# Designing a nanobody against an Elioraea DUF4258 protein

The target is a DUF4258 domain-containing protein from Elioraea, and the sequence used may be just one domain of it. The binding site spans strands and neighboring helices, forming a largely hydrophobic surface with charged residues at its edges.

Target sequence: MIGTRVAIEAGAPVLTPAQMAAALGLDERALRDELRAGRVFSLVERGEGRDAGRLRGRLRWRSLEVVLVIDADGTVLEMARSGEWRR

Starting nanobody: DVQLVESGGGLVNPGGSLRLSCAASGRTSSTYTVGWFRQAPGKEREFVVAIIGSRPIPDAVSLEGRFTISRDNAKNTVYLQINSLRPEDTAVYYCASQNVFLLSPGSKEDYYAYWGQGTLVTVSS

This is the structural model for those sequences.
Amino acid sequence: MIGTRVAIEAGAPVLTPAQMAAALGLDERALRDELRAGRVFSLVERGEGRDAGRLRGRLRWRSLEVVLVIDADGTVLEMARSGEWRR
Amino acid sequence: DVQLVESGGGLVNPGGSLRLSCAASGRTSSTYTVGWFRQAPGKEREFVVAIIGSRPIPDAVSLEGRFTISRDNAKNTVYLQINSLRPEDTAVYYCASQNVFLLSPGSKEDYYAYWGQGTLVTVSS
């Protein structure tokens, strides 16, 4: 995921289904089912501290939260997971 | 936990205009992406246009710019302005929402969690 480029639309990162599934540790069919059920949430915020001037995308699914730090050109610079993250 | 209600449909003459409304209630902080779909009699439901945040995402030039989407966040309402109406625009129009910062606009309806009941637009022939 780090080094991958995501699209930027209307000031927000726009992930493909494959990118979002990878970020959440789901296959794409499972992601589609969870999206259709309304159990995946996201928001965009400005980066703070050493990430000032960058975008931060948060994804939430169940107890999992994934934070992506994204450069202005869409390059994913960092990815951090919290909650019930498994490798 | 989001309810979407379309309104503004009706019978119009060719060349006329309508503004459809999609009013959201409930957990409206989660309606980041709202899309409009339509289903003509005997046809499959098709994507029309979406808005992500405040930016429209058209599905292509197939609609020739006759459809304009906008958003009023204070009213939790998304509008679809339909101009230069033609008989082939006759359809039930649906709004739907995704609660994520997603993804290819014009994606299949599979990516939308919440749907309104639809509002009928009839363009006389």

None of these nanobodies has been made or tested, so all structures and outcomes are computed predictions. Numbering runs sequentially along each chain, not by an antibody scheme.

The starting nanobody meets the target through its third binding loop, CDR3. Binder residues Asn99 to Leu103 lie across the hydrophobic surface, while Asp110, Tyr111 and Ala113 rest against the target's helices. Each candidate is made from the best design so far.

## Candidate 1

What do I52R and L103S do to the starting design?

Predicted affinity rises, and both mutations are kept. In CDR2, Ile52 only grazes target Ala10, whereas the longer, positive Arg52 forms a salt bridge with target Glu9 and rests on Val14. In CDR3, Ser103 trades leucine's contact with target Pro17 for Val14, retaining the main-chain hydrogen bond to target Leu15. Binder Phe101 also gains a main-chain bond to Leu15. The new charge pair plausibly helps, though neither mutation is tested alone.

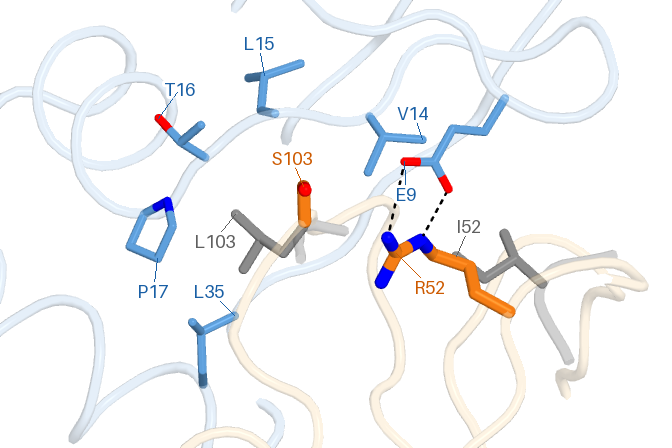
L103S and I52R near target Glu9, Val14, Leu15 and Pro17, with old side chains gray, new ones orange and target residues blue. The close-ups each come from a single predicted structure, whose polar contacts are dashed; the description keeps to bonds found in a majority of the models.

## Candidate 2

How does the design respond to Q98R and V100N?

Computed binding goes up sharply, and both are carried forward. Binder position 98 has no stable target contact before or after. Val100 sits against target Met20, Leu35, Val40, Phe41 and Ser42, while the polar Asn100 hardly touches the target. However, binder Asn99 gains contact with target Leu35 and a hydrogen bond to Ser42, and binder Phe101 reaches target Ala12. Giving up packing at one position may let its neighbors settle better.

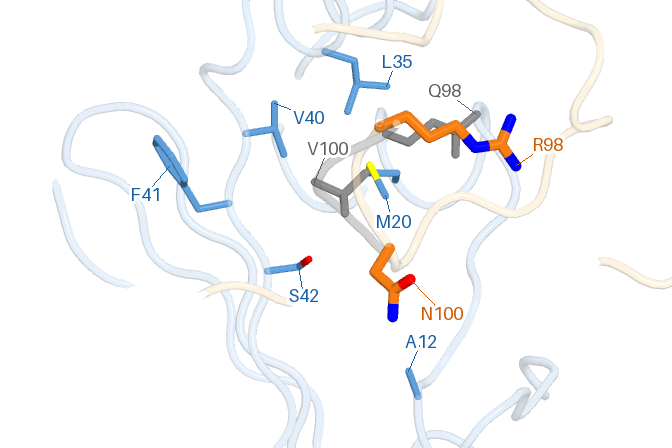
V100N and Q98R with target Met20, Leu35, Phe41 and Ser42.

## Candidate 3

What follows from I57T, N100V and E109D?

Predicted affinity falls steeply, so none is kept. Binder positions 57 and 109 make no lasting target contact in either form. Val100 recovers its hydrophobic contacts, but binder Asn99 loses target Leu35 and its hydrogen bond to Ser42. This suggests that the placement of Asn99 is worth more than valine's extra packing.

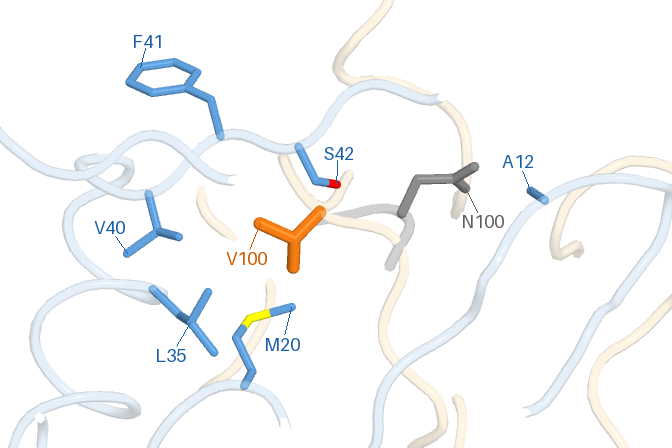
N100V beside target Met20, Leu35, Val40, Phe41 and Ser42.

## Candidate 4

How do P58H, F101T and A113W fare together?

The candidate scores far below the best design so far and is dropped. Binder Phe101 normally nestles among target Ala12, Pro13, Ser42, Leu43, Val44, Gly57 and Leu59, a patch that small, polar threonine probably cannot cover. Binder Pro58 and Ala113 have little or no contact to lose. The variant cannot be placed reliably on the target, so this reading rests on the old contacts.

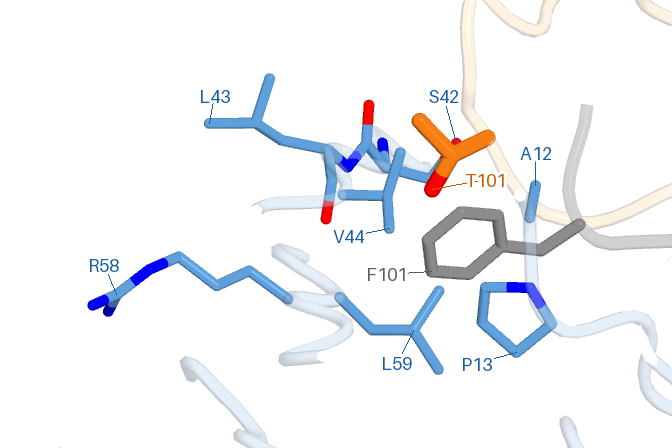
F101T laid onto the earlier design's pose, among target Pro13, Ser42, Val44 and Leu59.

## Candidate 5

What happens with D110F, Y111H and Y112R?

Computed binding goes down a long way, and the set is discarded. Beforehand, binder Asp110 forms a salt bridge with target Arg36, binder Tyr111 lies on target Arg32 and Leu35, and binder Tyr112 skims Arg36. The new binding geometry is uncertain, but removing a negative charge and adding a positive one likely suits this arginine-bearing helix poorly.

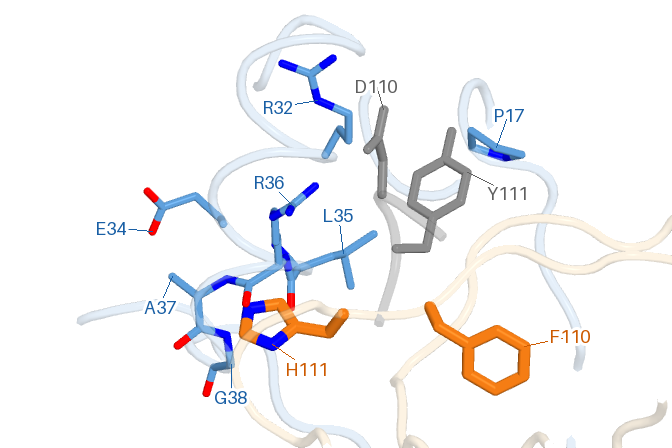
Y111H and D110F overlaid on the earlier pose, near target Arg32, Leu35 and Arg36.

## Candidate 6

Where do R52Y and Y111F lead?

Predicted affinity falls heavily, and neither is retained. Tyrosine at binder position 52 cannot reproduce arginine's salt bridge with target Glu9, while Phe111 keeps the ring that lay against target Arg32 and Leu35 but lacks the hydroxyl. With no dependable model of the complex, either loss could be responsible.

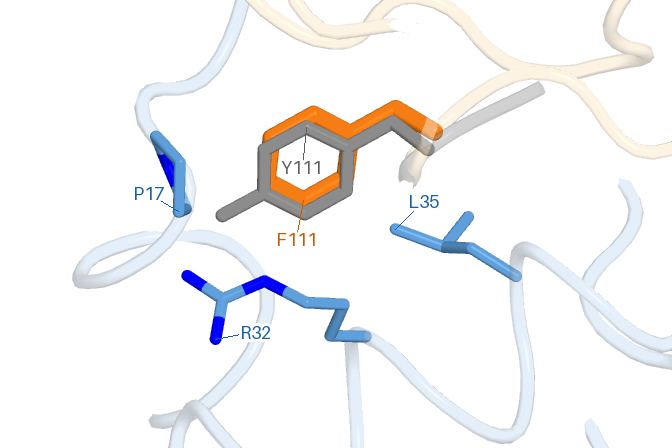
Y111F with target Pro17, Arg32 and Leu35.

## Candidate 7

What is the effect of F101R with A113Q?

This pair scores well below the best design so far and is set aside. No clear binding arrangement emerges. Binder Ala113 only brushes the target around Arg36, so the likelier cause is the exchange of Phe101's ring for a charged group, which is costly to bury against the target's nonpolar strand residues.

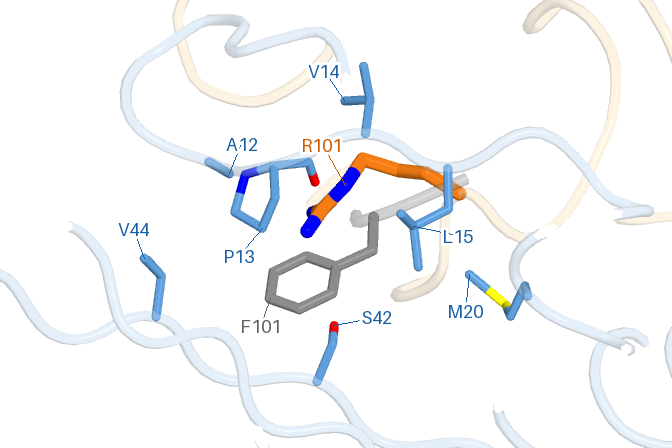
F101R placed on the earlier pose, near target Ala12, Pro13, Leu15 and Val44.

## Candidate 8

What comes of V34T, D110E and Y114L?

Computed binding goes up, making this the best design so far. Binder position 34, in CDR1, has no stable target contact either way. Glu110 keeps the negative charge and the contact with target Arg32, but not aspartate's salt bridge to Arg36. Binder Leu114 gives up tyrosine's contact with target Gly38, and binder Arg27 leaves target Phe41. These losses do not explain the improvement.

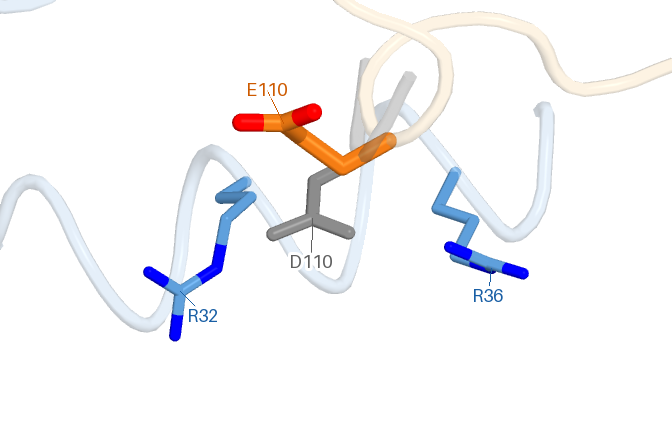
D110E beside target Arg32 and Arg36.

## Candidate 9

How do R52D, Y111V and Y112W affect the prediction?

Predicted affinity falls sharply, and all three are dropped. Asp52 puts a negative charge where the binder's arginine paired with target Glu9, so repulsion is plausible. Binder Val111 may be too short to replace tyrosine against target Arg32 and Leu35, while binder Tyr112 had little contact to lose. The variant's own contacts are unresolved.

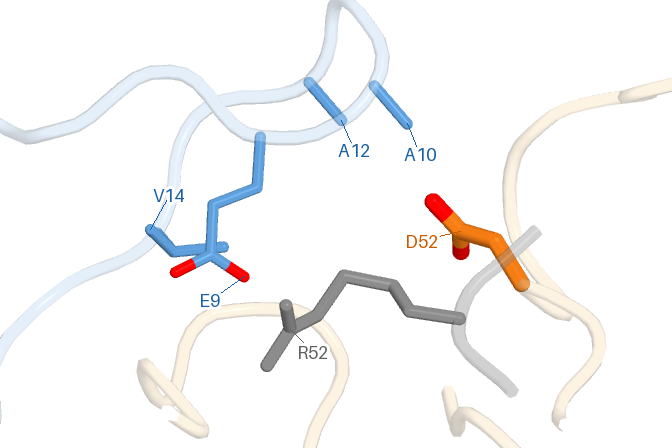
R52D with target Glu9, Ala10, Ala12 and Val14.

## Candidate 10

What if the binder takes F101L, S103L and A113Y?

Computed binding goes down markedly, so the design stays as it is. Binder Leu101 keeps the main-chain bond to target Leu15 and still reaches Val44 and Leu59, but loses Ala12, Pro13 and Leu43. Binder Leu103 adds target Thr16, and binder Tyr113 settles against target Arg36 and Gly38. These peripheral gains apparently cannot replace the coverage of a broad, flat ring.

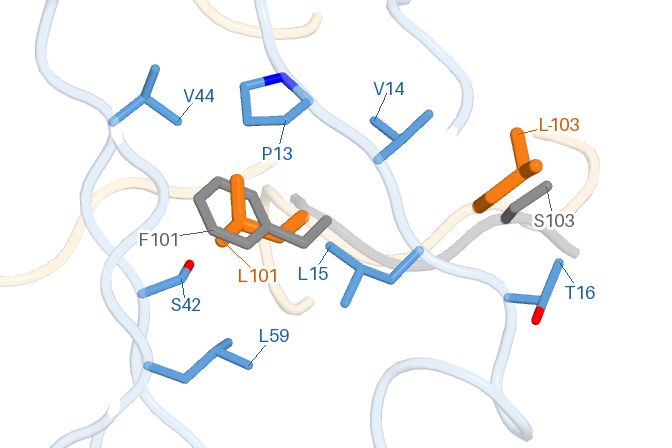
F101L and S103L among target Pro13, Leu15, Thr16, Val44 and Leu59.

## Candidate 11

How does the combination of F101R, L102R and Y111G perform?

It scores far below the best design so far and is rejected. Binder Leu102 ordinarily covers target Pro17, Met20 and Leu35, complementing the binder's Phe101 on the strands and Tyr111 on the helix. Arginines and a glycine in their place probably strip away much of the hydrophobic interface, although no trustworthy placement is available to confirm it.

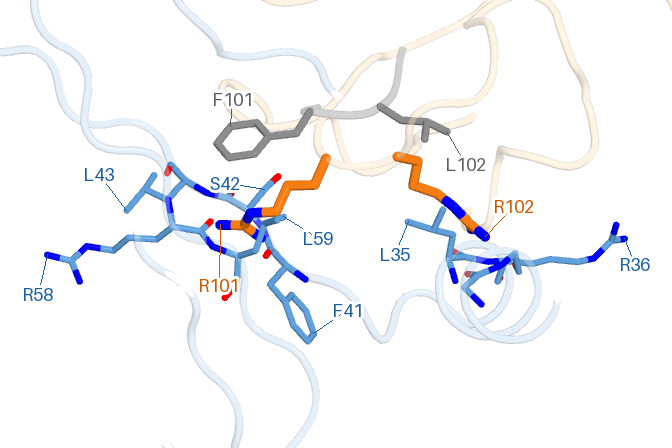
F101R and L102R laid onto the earlier pose, with target Leu35, Phe41, Leu43 and Leu59.

## Candidate 12

What do F101A and Y111L change?

Predicted affinity falls a long way, and neither is kept. Both binder positions remain hydrophobic, but they lose the rings that lay against target Pro13 and Val44, and against target Arg32 and Leu35, respectively. The new contacts cannot be established, yet the result suggests that size and shape matter as well as hydrophobicity.

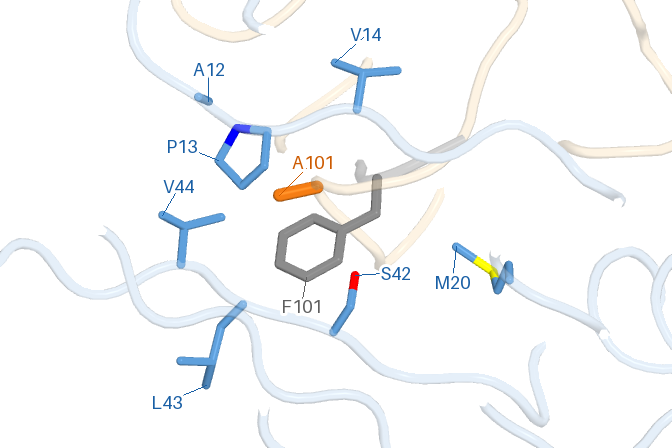
F101A near target Ala12, Pro13, Leu43 and Val44.

## Candidate 13

What results from N100V, E110D and Y111F?

Computed binding goes down steeply, and the mutations are left behind. Binder Val100 touches target Ser42 and forms a backbone hydrogen bond with it, where asparagine made only glancing contact. The shorter Asp110 loses target Arg32 and merely grazes Arg36, while binder Phe111 retains tyrosine's packing partners. Valine again accompanies a setback, as in candidate 3, but its share cannot be separated out.

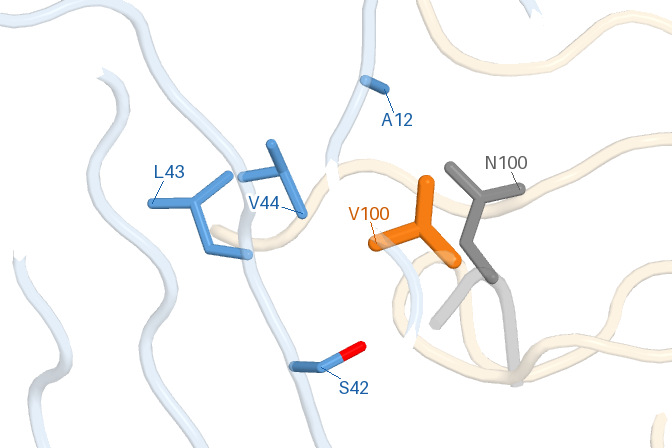
N100V beside target Ala12, Ser42, Leu43 and Val44.

## Candidate 14

How do Y32W and N99Y turn out?

The variant scores well below the best design so far and is not adopted. Binder Asn99 touches target Leu35 and hydrogen-bonds to Ser42 and the backbone of Val40. A bulky tyrosine is unlikely to reproduce that compact amide's geometry. Binder Tyr32, in CDR1, only skims target Phe41, and how the mutated loops would sit is unclear.

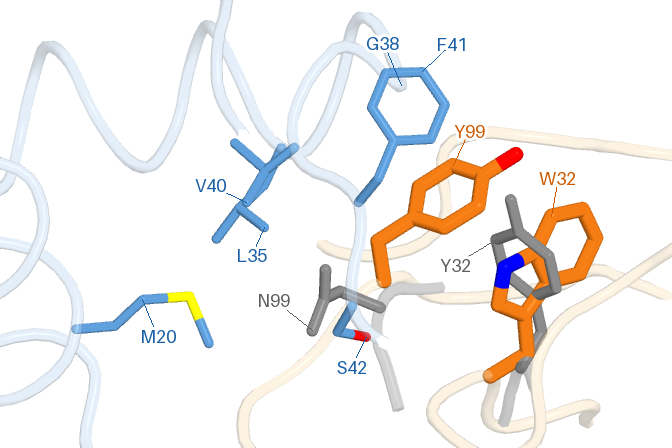
N99Y and Y32W overlaid on the earlier pose, near target Leu35, Val40, Phe41 and Ser42.

## Candidate 15

What happens when F101R, S103L and Y111L are combined?

Predicted affinity falls greatly, and the set is discarded. Binder Ser103 bonds to target Leu15 through its main chain, which leucine also manages in candidate 10. Suspicion therefore rests more on the loss of the binder's Phe101 and Tyr111 rings from the target's strands and helix, though the complex is too uncertain to show this.

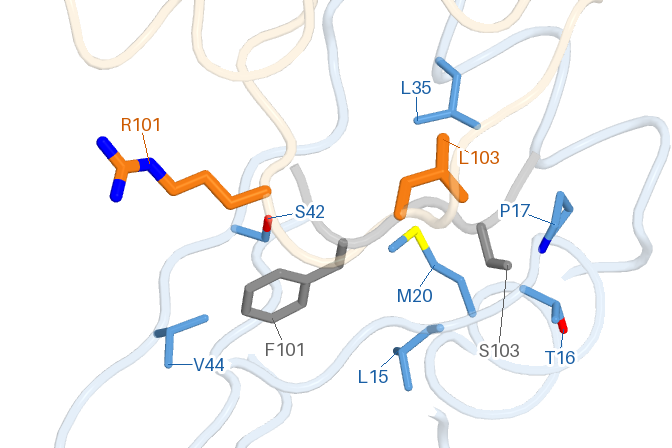
F101R and S103L with target Leu15, Thr16, Ser42 and Val44.

## Candidate 16

What do R52P and L102V bring?

Computed binding goes down sharply, and neither is carried forward. Proline at binder position 52 cannot pair with target Glu9 and may distort CDR2. Binder Val102 has less reach than leucine toward target Pro17, Met20 and Leu35. Both explanations are inferred from the earlier contacts, since the variant has no well-defined placement.

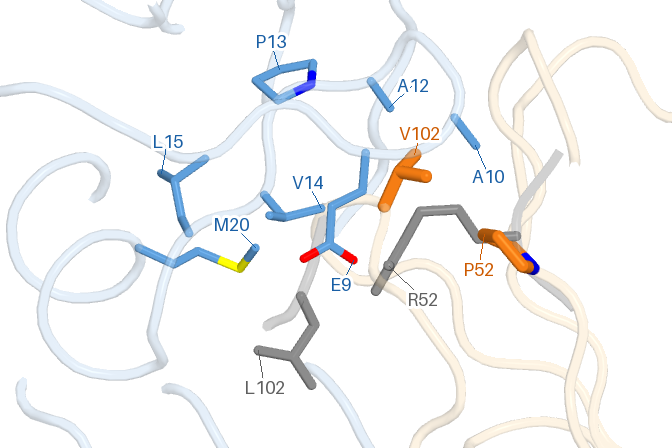
L102V and R52P placed on the earlier pose, with target Glu9, Ala10, Val14 and Met20.

## Candidate 17

How does the binder do with Y32P and Y111W?

It scores far below the best design so far, which stays in place. Binder Trp111 keeps target Arg32 and Leu35 and adds Pro17 and Leu31, while binder Pro32 loses only a faint touch on target Phe41. The contacts do not account for the drop. Proline may disturb CDR1, or the larger ring may strain CDR3.

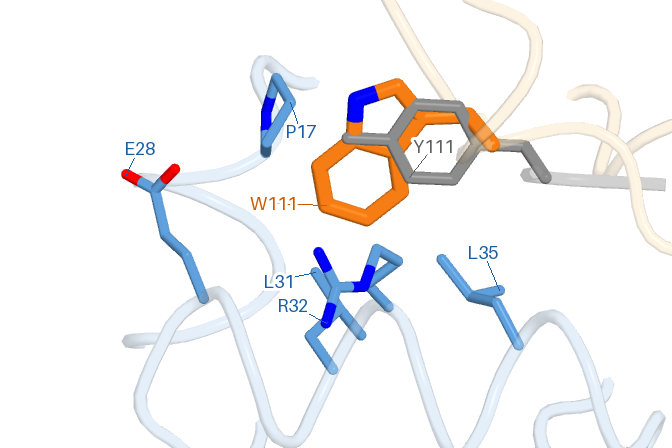
Y111W among target Pro17, Leu31, Arg32 and Leu35.

## Candidate 18

What is the outcome of Y32H, R55V and N99Y?

Predicted affinity falls steeply, and none is kept. Binder Tyr32 lightly touches target Phe41, as binder Arg55 does target Glu9 and Ala10. As in candidate 14, tyrosine replaces the binder's Asn99 and no reliable complex results. Losing the hydrogen bonds to target Val40 and Ser42 is a plausible shared cause, although both candidates also alter position 32.

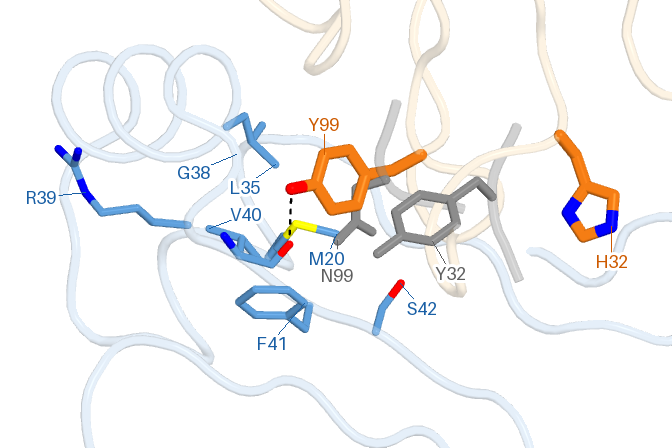
N99Y and Y32H laid onto the earlier pose, near target Leu35, Val40, Phe41 and Ser42.

## The resulting design

Candidate 8 is the best overall, with predicted affinity far above the start and a confidently modelled interface. It carries V34T, I52R, Q98R, V100N, L103S, D110E and Y114L.

Final sequence: DVQLVESGGGLVNPGGSLRLSCAASGRTSSTYTTGWFRQAPGKEREFVVAIRGSRPIPDAVSLEGRFTISRDNAKNTVYLQINSLRPEDTAVYYCASRNNFLSSPGSKEEYYALWGQGTLVTVSS

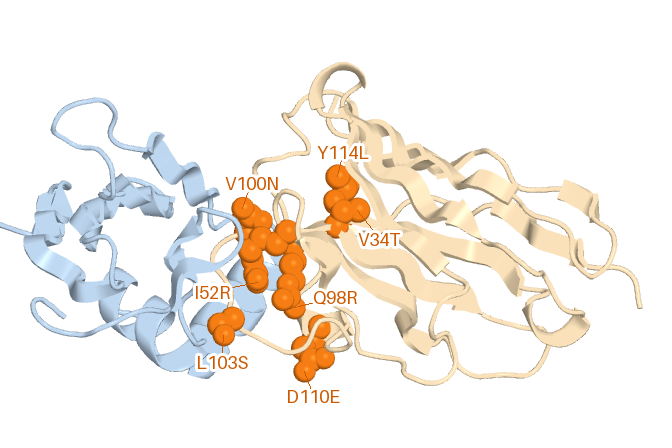
The whole final complex, with the target pale blue, the binder pale orange and side chains that differ from the start as orange spheres.

## What does this target want from a binder?

Because mutations always come in groups here, preferences at single positions are inferences. The predictions favor a hydrophobic center, with binder Phe101 spread across the target's strands, Leu102 against target Pro17, Met20 and Leu35, and binder Tyr111 on target Arg32 and Leu35. Hydrogen bonds appear to align it: the binder's compact Asn99 engages target Val40 and Ser42, and its main chain at 101 and 103 pairs with target Leu15. Small polar side chains, Asn100 and Ser103, suit this stretch of the binder. At the edges, the predictions favor complementary charges, with binder Arg52 facing target Glu9 and binder Glu110 beside target Arg32.

They disfavor combinations that shrink or charge binder positions 101 and 102, enlarge Asn99, restore Val100, or replace Arg52 or Tyr111. Extra contact alone is a poor guide, since Val100, Trp111 and Tyr113 each touch more of the target in candidates with much weaker predicted binding.